Target sequence, a C1q domain-containing protein from Cyanophyceae: MALYSDLTIPANIDPTPSNNGAITNVTVGTSSQSLIAANPNRQGFSIFNNSNRIVYLGINSSVSATSNYFARIPANGLYEWTLSSIYRGAIFAIANGTNAICQVLETTP

Starting antibody Fv, heavy-chain and light-chain variable domains: VH: EVQLVESGGGLVQPGGSLRLSCAASEFTVSSYDMSWVRQAPGKGLEWVSVIYDAGFIHYADSVKGRFTISRDSSKNTLYLQMNSLRAEDTAVYYCARMSSKIEDHYWGQGTLVTVSS VL: DIQMTQPPSPLFASVGDRVTITCRASQSIGNELAWYQQKPGKAPKLLIYKASNLKSGVPSRFSGSGSETEFTLTISSLQPDDFATYYCQQFWDEPFTFGQGTKVEIK

Co-folded model of the target and the binder:
Amino acid sequence: MALYSDLTIPANIDPTPSNNGAITNVTVGTSSQSLIAANPNRQGFSIFNNSNRIVYLGINSSVSATSNYFARIPANGLYEWTLSSIYRGAIFAIANGTNAICQVLETTP
Amino acid sequence: EVQLVESGGGLVQPGGSLRLSCAASEFTVSSYDMSWVRQAPGKGLEWVSVIYDAGFIHYADSVKGRFTISRDSSKNTLYLQMNSLRAEDTAVYYCARMSSKIEDHYWGQGTLVTVSS
Amino acid sequence: DIQMTQPPSPLFASVGDRVTITCRASQSIGNELAWYQQKPGKAPKLLIYKASNLKSGVPSRFSGSGSETEFTLTISSLQPDDFATYYCQQFWDEPFTFGQGTKVEIK
């Protein structure tokens, strides 16, 4: 009887299910603003740019058209976080014109 | 008191160029959305251009490619460079601080540009 | 471009009349509309912003209503100072177009 040796079996870490989601509309303008609040329970997010604007995404209020953005969402574009480790901090946005309606999905357990 | 004072208007031949200036007082030009609006004699108001405080720029189709809006923070002045002028550009040109968000709109008294042979 | 349509000028009225000026947008603009008053030789003055908000210092006889595509400026009891030209302007999308103006003249 191997009493002890099998406690080291590799963990098969199944992803926690995303049982809950929230969809919000955020109107982005020409000044940087919060798009998605920090959320330690976030499992995923996506942003649909339902406008004719270019929307720039950053992680703080310093986001601009020239710097501190990690993504540019073209008119009618979709952004999905694709890295294996989900970013749970705040997402900020600025647009190149007024009334950039962004539809945001955020998922949680 | 907030004031906007336009200058640089005058008589110019078709195809010519003019540079309009708008000197601002009591606020920093680069901290606000700034616009040019024109009014042909006896006609209505026509929006020309905006520069947002963040630096985004837009033009009316009738002037796109010919007019350039800019600003100089050190002189606290908004500019409109007008090239390839046409008779239909004849108007009083207003400098304005305007925004959809708040009630604080300010207009200059305007400067007349006449494009005539 | 978003086209803004106002009734043809002039609109004739007497002191004390209720005056209604309409503005129609070619597409929905939410509440992103301003009303201006302009007198000859002067720059326009803002009356109403965000369709219904009265600018500080503007007499309470002025009011704005409507949303989306249909907007109204109302002067509840016309005063001598109110004979002027009135413009609407949309702020939904560039170019931020104006209506053609409605001149209120004495009857």

The site on the target is mostly loop: Thr30 and Ser31, Arg53, Ala65, and the run from Asn96 through Gly97 and Thr98 to Asn99. Strand residues Thr27, Tyr56, Ile94, Ala95 and Ile101 complete it. The starting antibody meets this surface with CDR-H2 (heavy-chain Tyr52, Phe56 and His58) and CDR-L3 (light-chain Trp92, Asp93 and Glu94). Residues are numbered sequentially along each chain, not by an antibody scheme.

Every structure and outcome here is a computed prediction, and none comes from an assay. Each mutant is built on and compared with the template, meaning the best design so far.

## Light-chain Phe91Thr

Light-chain Phe91, in CDR-L3, only grazes target Thr98 and Asn99. With threonine in its place, predicted affinity is essentially unchanged, and the template is kept. The smaller residue makes the same marginal contacts, suggesting that the ring contributes little here.

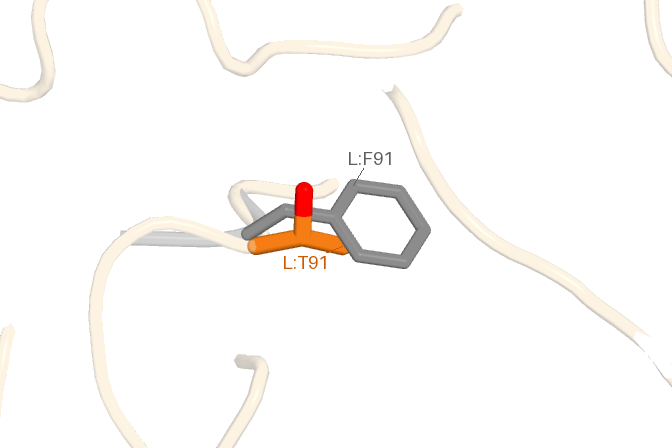
Light-chain Phe91Thr, with the old side chain gray and the new one orange; target residues, blue in these close-ups, are too distant to be drawn here. Each close-up shows one of several predicted models, with close polar atoms joined by dashes; the description keeps to bonds found in a majority of the models.

## Light-chain Glu94Leu

Light-chain Glu94, also in CDR-L3, forms a salt bridge with target Arg53. Leucine gives a far lower predicted affinity and is not kept. The mutant has no reliable modelled pose, so its contacts cannot be read. A plausible explanation is that a hydrocarbon side chain cannot pair with the arginine's charge.

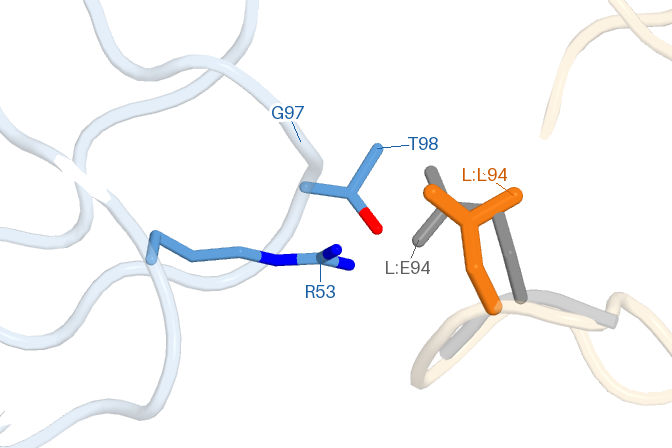
Light-chain Glu94Leu, laid onto the template's pose, with target Arg53, Gly97 and Thr98.

## Light-chain Glu32Ser, Phe91Ser and Trp92Gln

Light-chain Glu32, in CDR-L1, brushes target Asn99, and Phe91 remains peripheral. Light-chain Trp92 packs against Asn99 and makes backbone hydrogen bonds with Thr98 and Asn99. Together, the three substitutions lower predicted affinity, so the template stands.

Ser32 has no stable contact and Ser91 stays marginal. Gln92 retains the backbone bond to target Asn99 but loses the packing and the bond to Thr98. Removing the broad indole ring may be the main cost, though this mutant cannot separate the three changes.

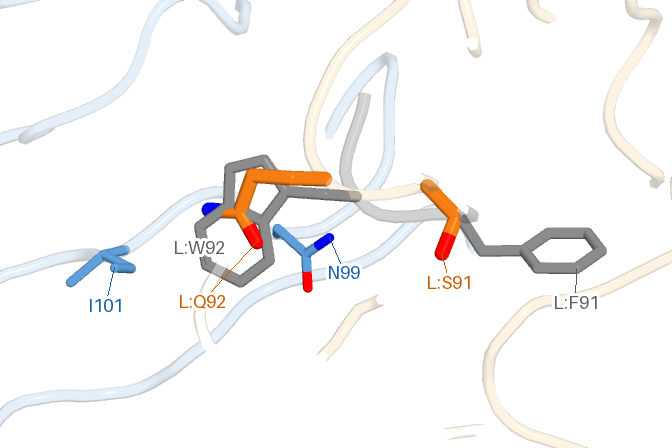
Light-chain Trp92Gln and Phe91Ser, with target Asn99 and Ile101.

## Heavy-chain His58Tyr

Heavy-chain His58, in CDR-H2, hydrogen-bonds to the backbone of target Asn96. Tyrosine leaves predicted affinity about where it was and is not adopted. It preserves that bond, adds hydrogen bonding to the Asn96 side chain, and packs against the residue. Meanwhile heavy-chain Phe56 loses its packing on target Tyr56 and Ile94, so gains and losses may cancel.

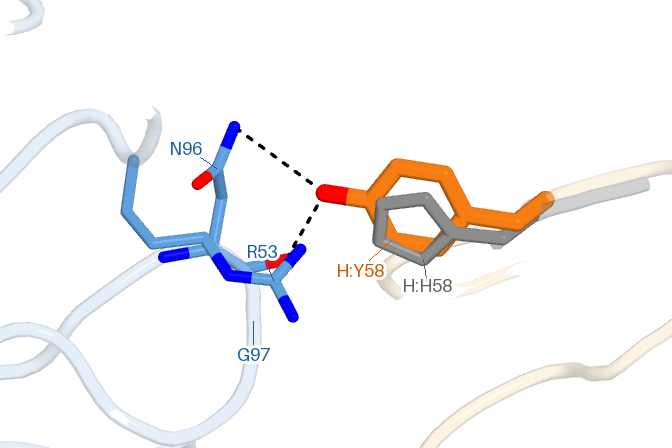
Heavy-chain His58Tyr, with target Arg53, Asn96 and Gly97.

## Heavy-chain Ala54Val

Heavy-chain Ala54 sits in CDR-H2, in glancing contact with target Thr30 and Ile94. Predicted affinity is lower with valine, and alanine stays.

Val54 grazes only Thr30. Light-chain Glu32 gains a hydrogen bond to target Asn99, but heavy-chain Tyr52 loses its packing on Thr98, heavy-chain Phe56 leaves Ile94, and light-chain Trp92 loses its backbone bond to Thr98. The branched side chain seems to shift the fit across both chains.

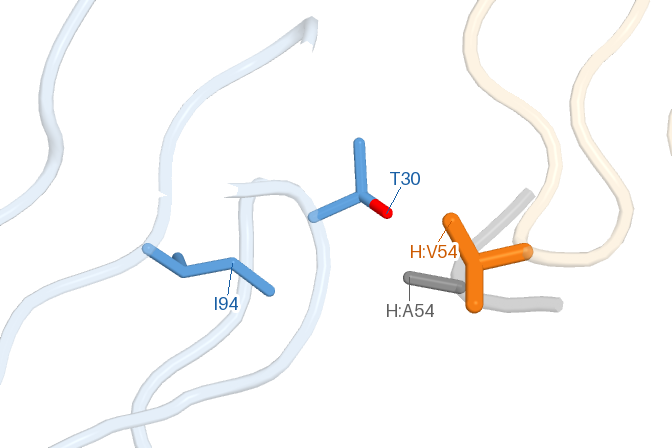
Heavy-chain Ala54Val, with target Thr30 and Ile94.

## Heavy-chain Asp53Glu

Heavy-chain Asp53, in the same loop, lies at the edge of target Thr30 and Ser31. Lengthening it to glutamate raises predicted affinity, and this mutant becomes the template. Glu53 keeps the negative charge and merely skims Ser31. The contacts do not explain the gain.

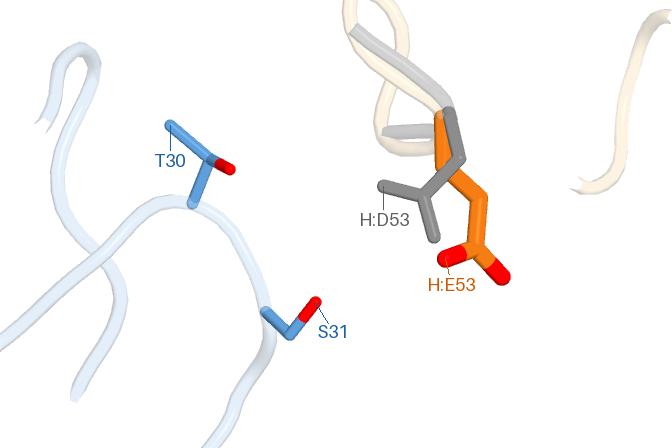
Heavy-chain Asp53Glu, with target Thr30 and Ser31.

## Heavy-chain Tyr52His

Heavy-chain Tyr52 rests against target Thr30 and Thr98. Histidine makes no appreciable difference to predicted affinity, so the template retains tyrosine.

His52 packs on Thr30 and hydrogen-bonds to it, but gives up Thr98. Light-chain Glu94 now packs on target Gly97 and bonds to both the backbone and side chain of Thr98. This looks like an even exchange of aromatic packing for polar contacts.

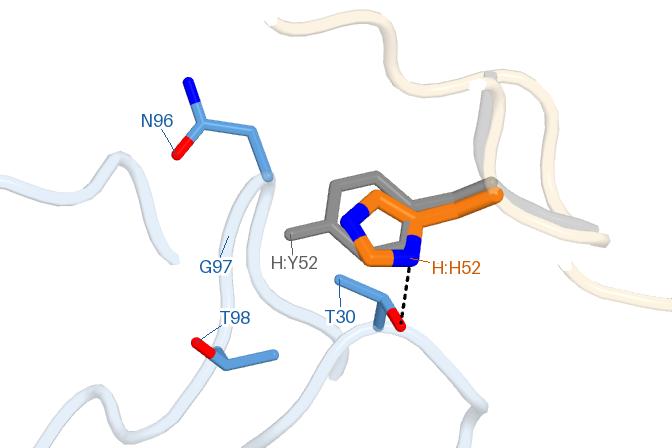
Heavy-chain Tyr52His, with target Thr30, Asn96, Gly97 and Thr98.

## Light-chain Asp93Asn

Light-chain Asp93, in CDR-L3, hydrogen-bonds to target Asn52 and forms a salt bridge with Arg53. The neutral amide gives a higher predicted affinity and is carried into the template.

Asn93 exchanges those partners for hydrogen bonds to the backbone and side chain of target Thr98. Light-chain Glu94 also gains a bond to the Thr98 backbone, and light-chain Phe96 packs against Thr98. An amide can donate as well as accept hydrogen bonds, which may help CDR-L3 settle onto this loop while Glu94 still pairs with Arg53.

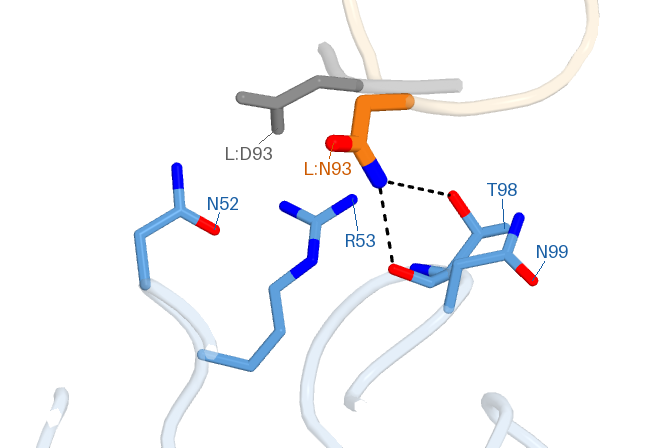
Light-chain Asp93Asn, with target Asn52, Arg53, Thr98 and Asn99.

## Heavy-chain Ile102Asp

Heavy-chain Ile102, in CDR-H3, has no persistent contact with the target. Predicted affinity holds level with aspartate, and the template is unchanged. Asp102 finds no partner either, which probably explains why so different a side chain matters so little.

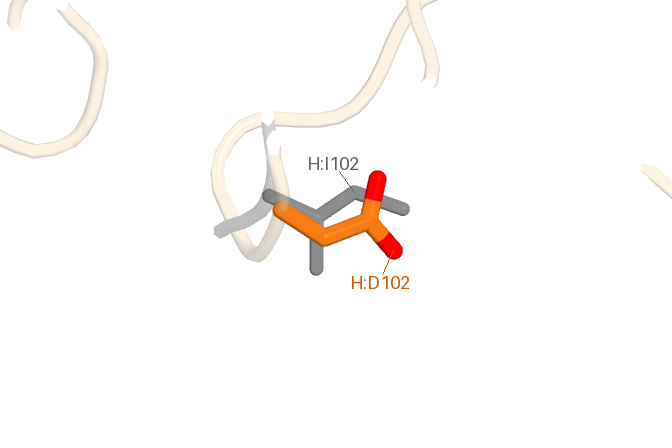
Heavy-chain Ile102Asp, with no target residue near enough to be drawn.

## Heavy-chain His58Phe

Heavy-chain His58 still supplies its hydrogen bond to the backbone of target Asn96. With phenylalanine, predicted affinity falls sharply, and histidine is retained.

Phe58 packs against target Asn96 and Gly97, but its ring has no polar group to make that bond. Histidine and tyrosine both make it and fare similarly, so the hydrogen bond appears to matter more than aromatic packing.

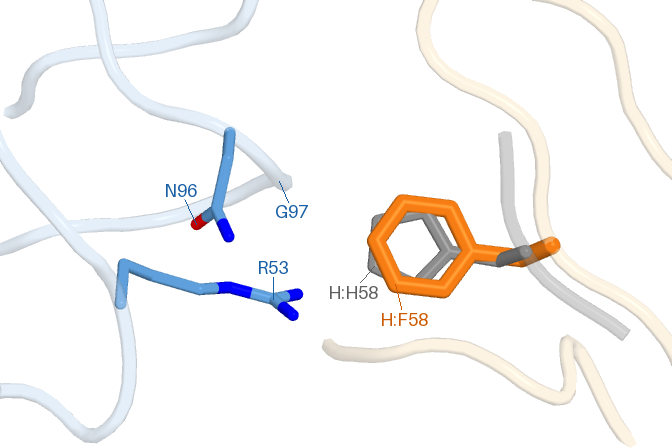
Heavy-chain His58Phe, with target Arg53, Asn96 and Gly97.

## Light-chain Glu94Arg

In the current template, light-chain Glu94 pairs with target Arg53 and bonds to the Thr98 backbone. Reversing its charge makes predicted affinity much lower, and the mutant is dropped.

No dependable pose emerges. Arginine would place a positive charge beside target Arg53, but neutral leucine was also very costly. Loss of the carboxylate is the simplest explanation for both.

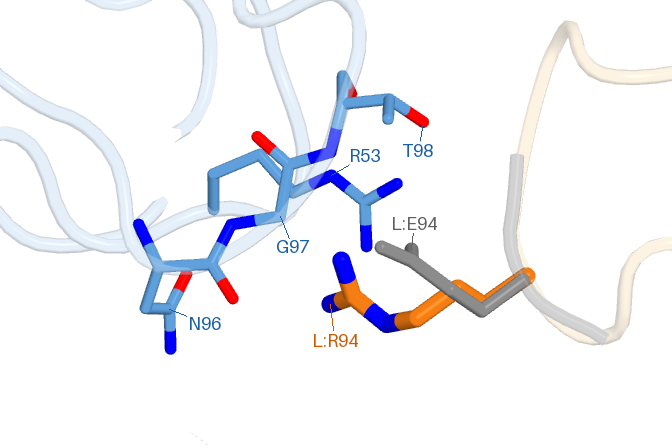
Light-chain Glu94Arg, laid onto the template's pose, with target Arg53, Asn96, Gly97 and Thr98.

## Light-chain Glu32Trp, Phe91Val and Phe96Ser

Light-chain Glu32 now hydrogen-bonds to target Asn99, Phe91 grazes Thr98 and Asn99, and Phe96 packs against Thr98. This combination has a far lower predicted affinity and is set aside.

The model cannot place the mutant with confidence. Since threonine was tolerated at light-chain position 91, the bulky Trp32 or the loss of the Phe96 ring seems more suspect, but neither is tested alone.

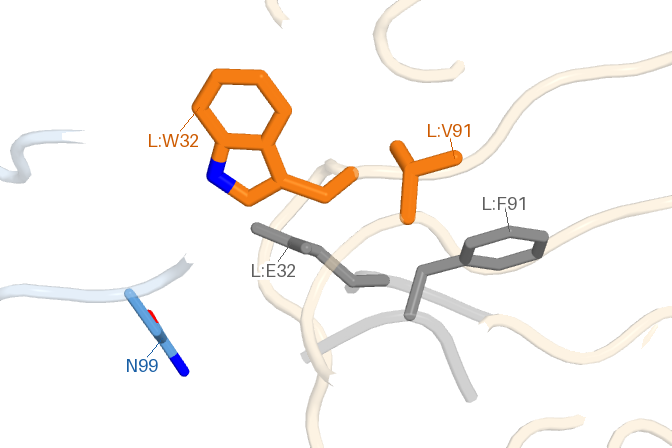
Light-chain Phe91Val and Glu32Trp, with target Asn99.

## Heavy-chain Phe56Tyr

Heavy-chain Phe56 lies against target Thr30, Tyr56, Ala65, Ile94, Ala95 and Asn96. Adding a hydroxyl lowers predicted affinity greatly, so phenylalanine remains.

The new tyrosine keeps most of these contacts but loses target Tyr56 and Ile94. Those same losses accompanied heavy-chain His58Tyr without a net penalty, so they may not be the whole cause. The hydroxyl may be hard to fit or to satisfy in this partly nonpolar patch.

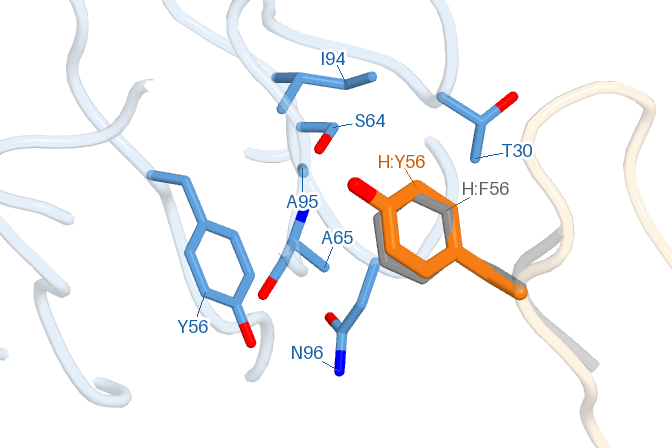
Heavy-chain Phe56Tyr, with target residues including Thr30, Tyr56, Ala65, Ile94 and Asn96.

## Heavy-chain Tyr52His and Ser99Asn, light-chain Gly30Arg

Heavy-chain Tyr52 packs against target Thr30 and Thr98. Neither heavy-chain Ser99, in CDR-H3, nor light-chain Gly30, in CDR-L1, has a lasting target contact. Predicted affinity is higher with all three substitutions, and they enter the template together.

Heavy-chain His52 again packs on and bonds to target Thr30, while heavy-chain Asn99 makes no stable contact. Light-chain Arg30 reaches target Thr27 with a hydrogen bond. Light-chain Glu94 adds packing on Gly97 and a bond to the Thr98 side chain, whereas light-chain Asn93 loses its bond to that side chain and packs on Arg53. Heavy-chain Phe56 loses contact with target Tyr56.

The long arginine may help by extending the interface. However, Tyr52His was neutral only as tested on an earlier template, and the other two are never tried alone, so the gain belongs to the set.

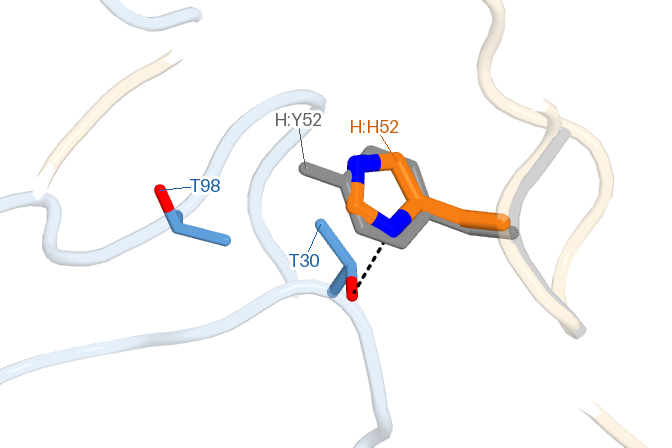
Heavy-chain Tyr52His, with target Thr30 and Thr98.

## Light-chain Glu32Gln, Trp92Phe and Phe96Tyr

Light-chain Glu32 hydrogen-bonds to target Asn99, and Phe96 packs against Thr98. Light-chain Trp92 covers Asn99 and Ile101 and makes backbone bonds with Thr98 and Asn99. The three conservative substitutions yield a much lower predicted affinity and are not carried forward.

Gln32 only brushes Asn99. Phe92 keeps the backbone bonds and the Asn99 packing but misses Ile101, which light-chain Arg30 now contacts. Tyr96 hydrogen-bonds to Thr98 instead of packing on it, and light-chain Glu94 also loses its packing there. The fit around this target loop appears exacting, although no single substitution can be blamed.

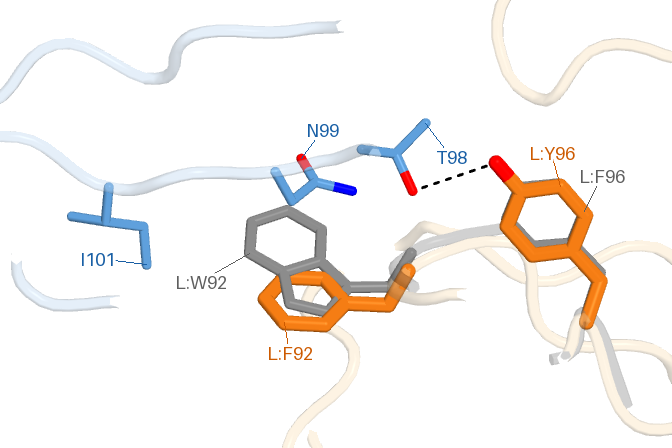
Light-chain Trp92Phe and Phe96Tyr, with target Thr98, Asn99 and Ile101.

## The resulting design

The best design overall: VH: EVQLVESGGGLVQPGGSLRLSCAASEFTVSSYDMSWVRQAPGKGLEWVSVIHEAGFIHYADSVKGRFTISRDSSKNTLYLQMNSLRAEDTAVYYCARMNSKIEDHYWGQGTLVTVSS VL: DIQMTQPPSPLFASVGDRVTITCRASQSIRNELAWYQQKPGKAPKLLIYKASNLKSGVPSRFSGSGSETEFTLTISSLQPDDFATYYCQQFWNEPFTFGQGTKVEIK

It carries heavy-chain Tyr52His, Asp53Glu and Ser99Asn, with light-chain Gly30Arg and Asp93Asn. Its predicted affinity is far higher than that of the starting antibody, and its interface is modelled with confidence.

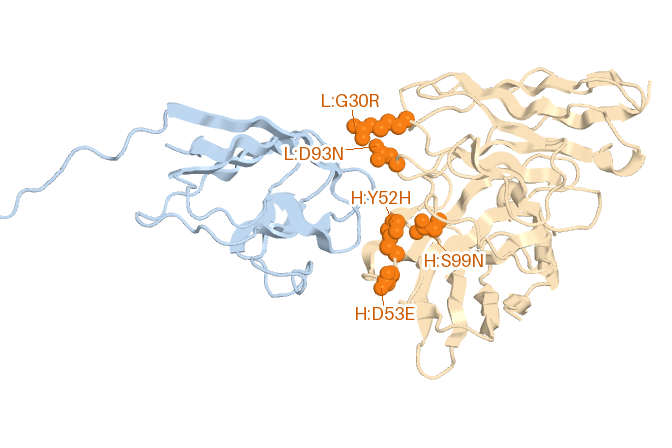
The whole final complex, with the target pale blue, the antibody pale orange, and side chains that differ from the start as orange spheres.

## What this target wants

The predictions favor a binder that holds the target's Asn96 to Asn99 loop with both CDR-H2 and CDR-L3. On the heavy chain, they favor phenylalanine at 56 against the patch around target Ala65 and Ile94, and a ring at 58 that can hydrogen-bond to the Asn96 backbone. Position 54 does better small, 53 prefers glutamate to aspartate, and 52 accepts histidine or tyrosine against target Thr30.

On the light chain, they favor glutamate at 94 facing target Arg53, with neutral asparagine at 93 bonding to Thr98. Trp92, Phe96 and Glu32 are worth keeping around target Thr98 and Asn99, and Arg30 offers a bond to Thr27, though the evidence for these four comes only from combined substitutions. Light-chain 91 and heavy-chain 102 look permissive.

The predictions argue against removing the carboxylate at light-chain 94, adding a hydroxyl at heavy-chain 56, using a nonpolar ring at heavy-chain 58, or putting a branched side chain at heavy-chain 54.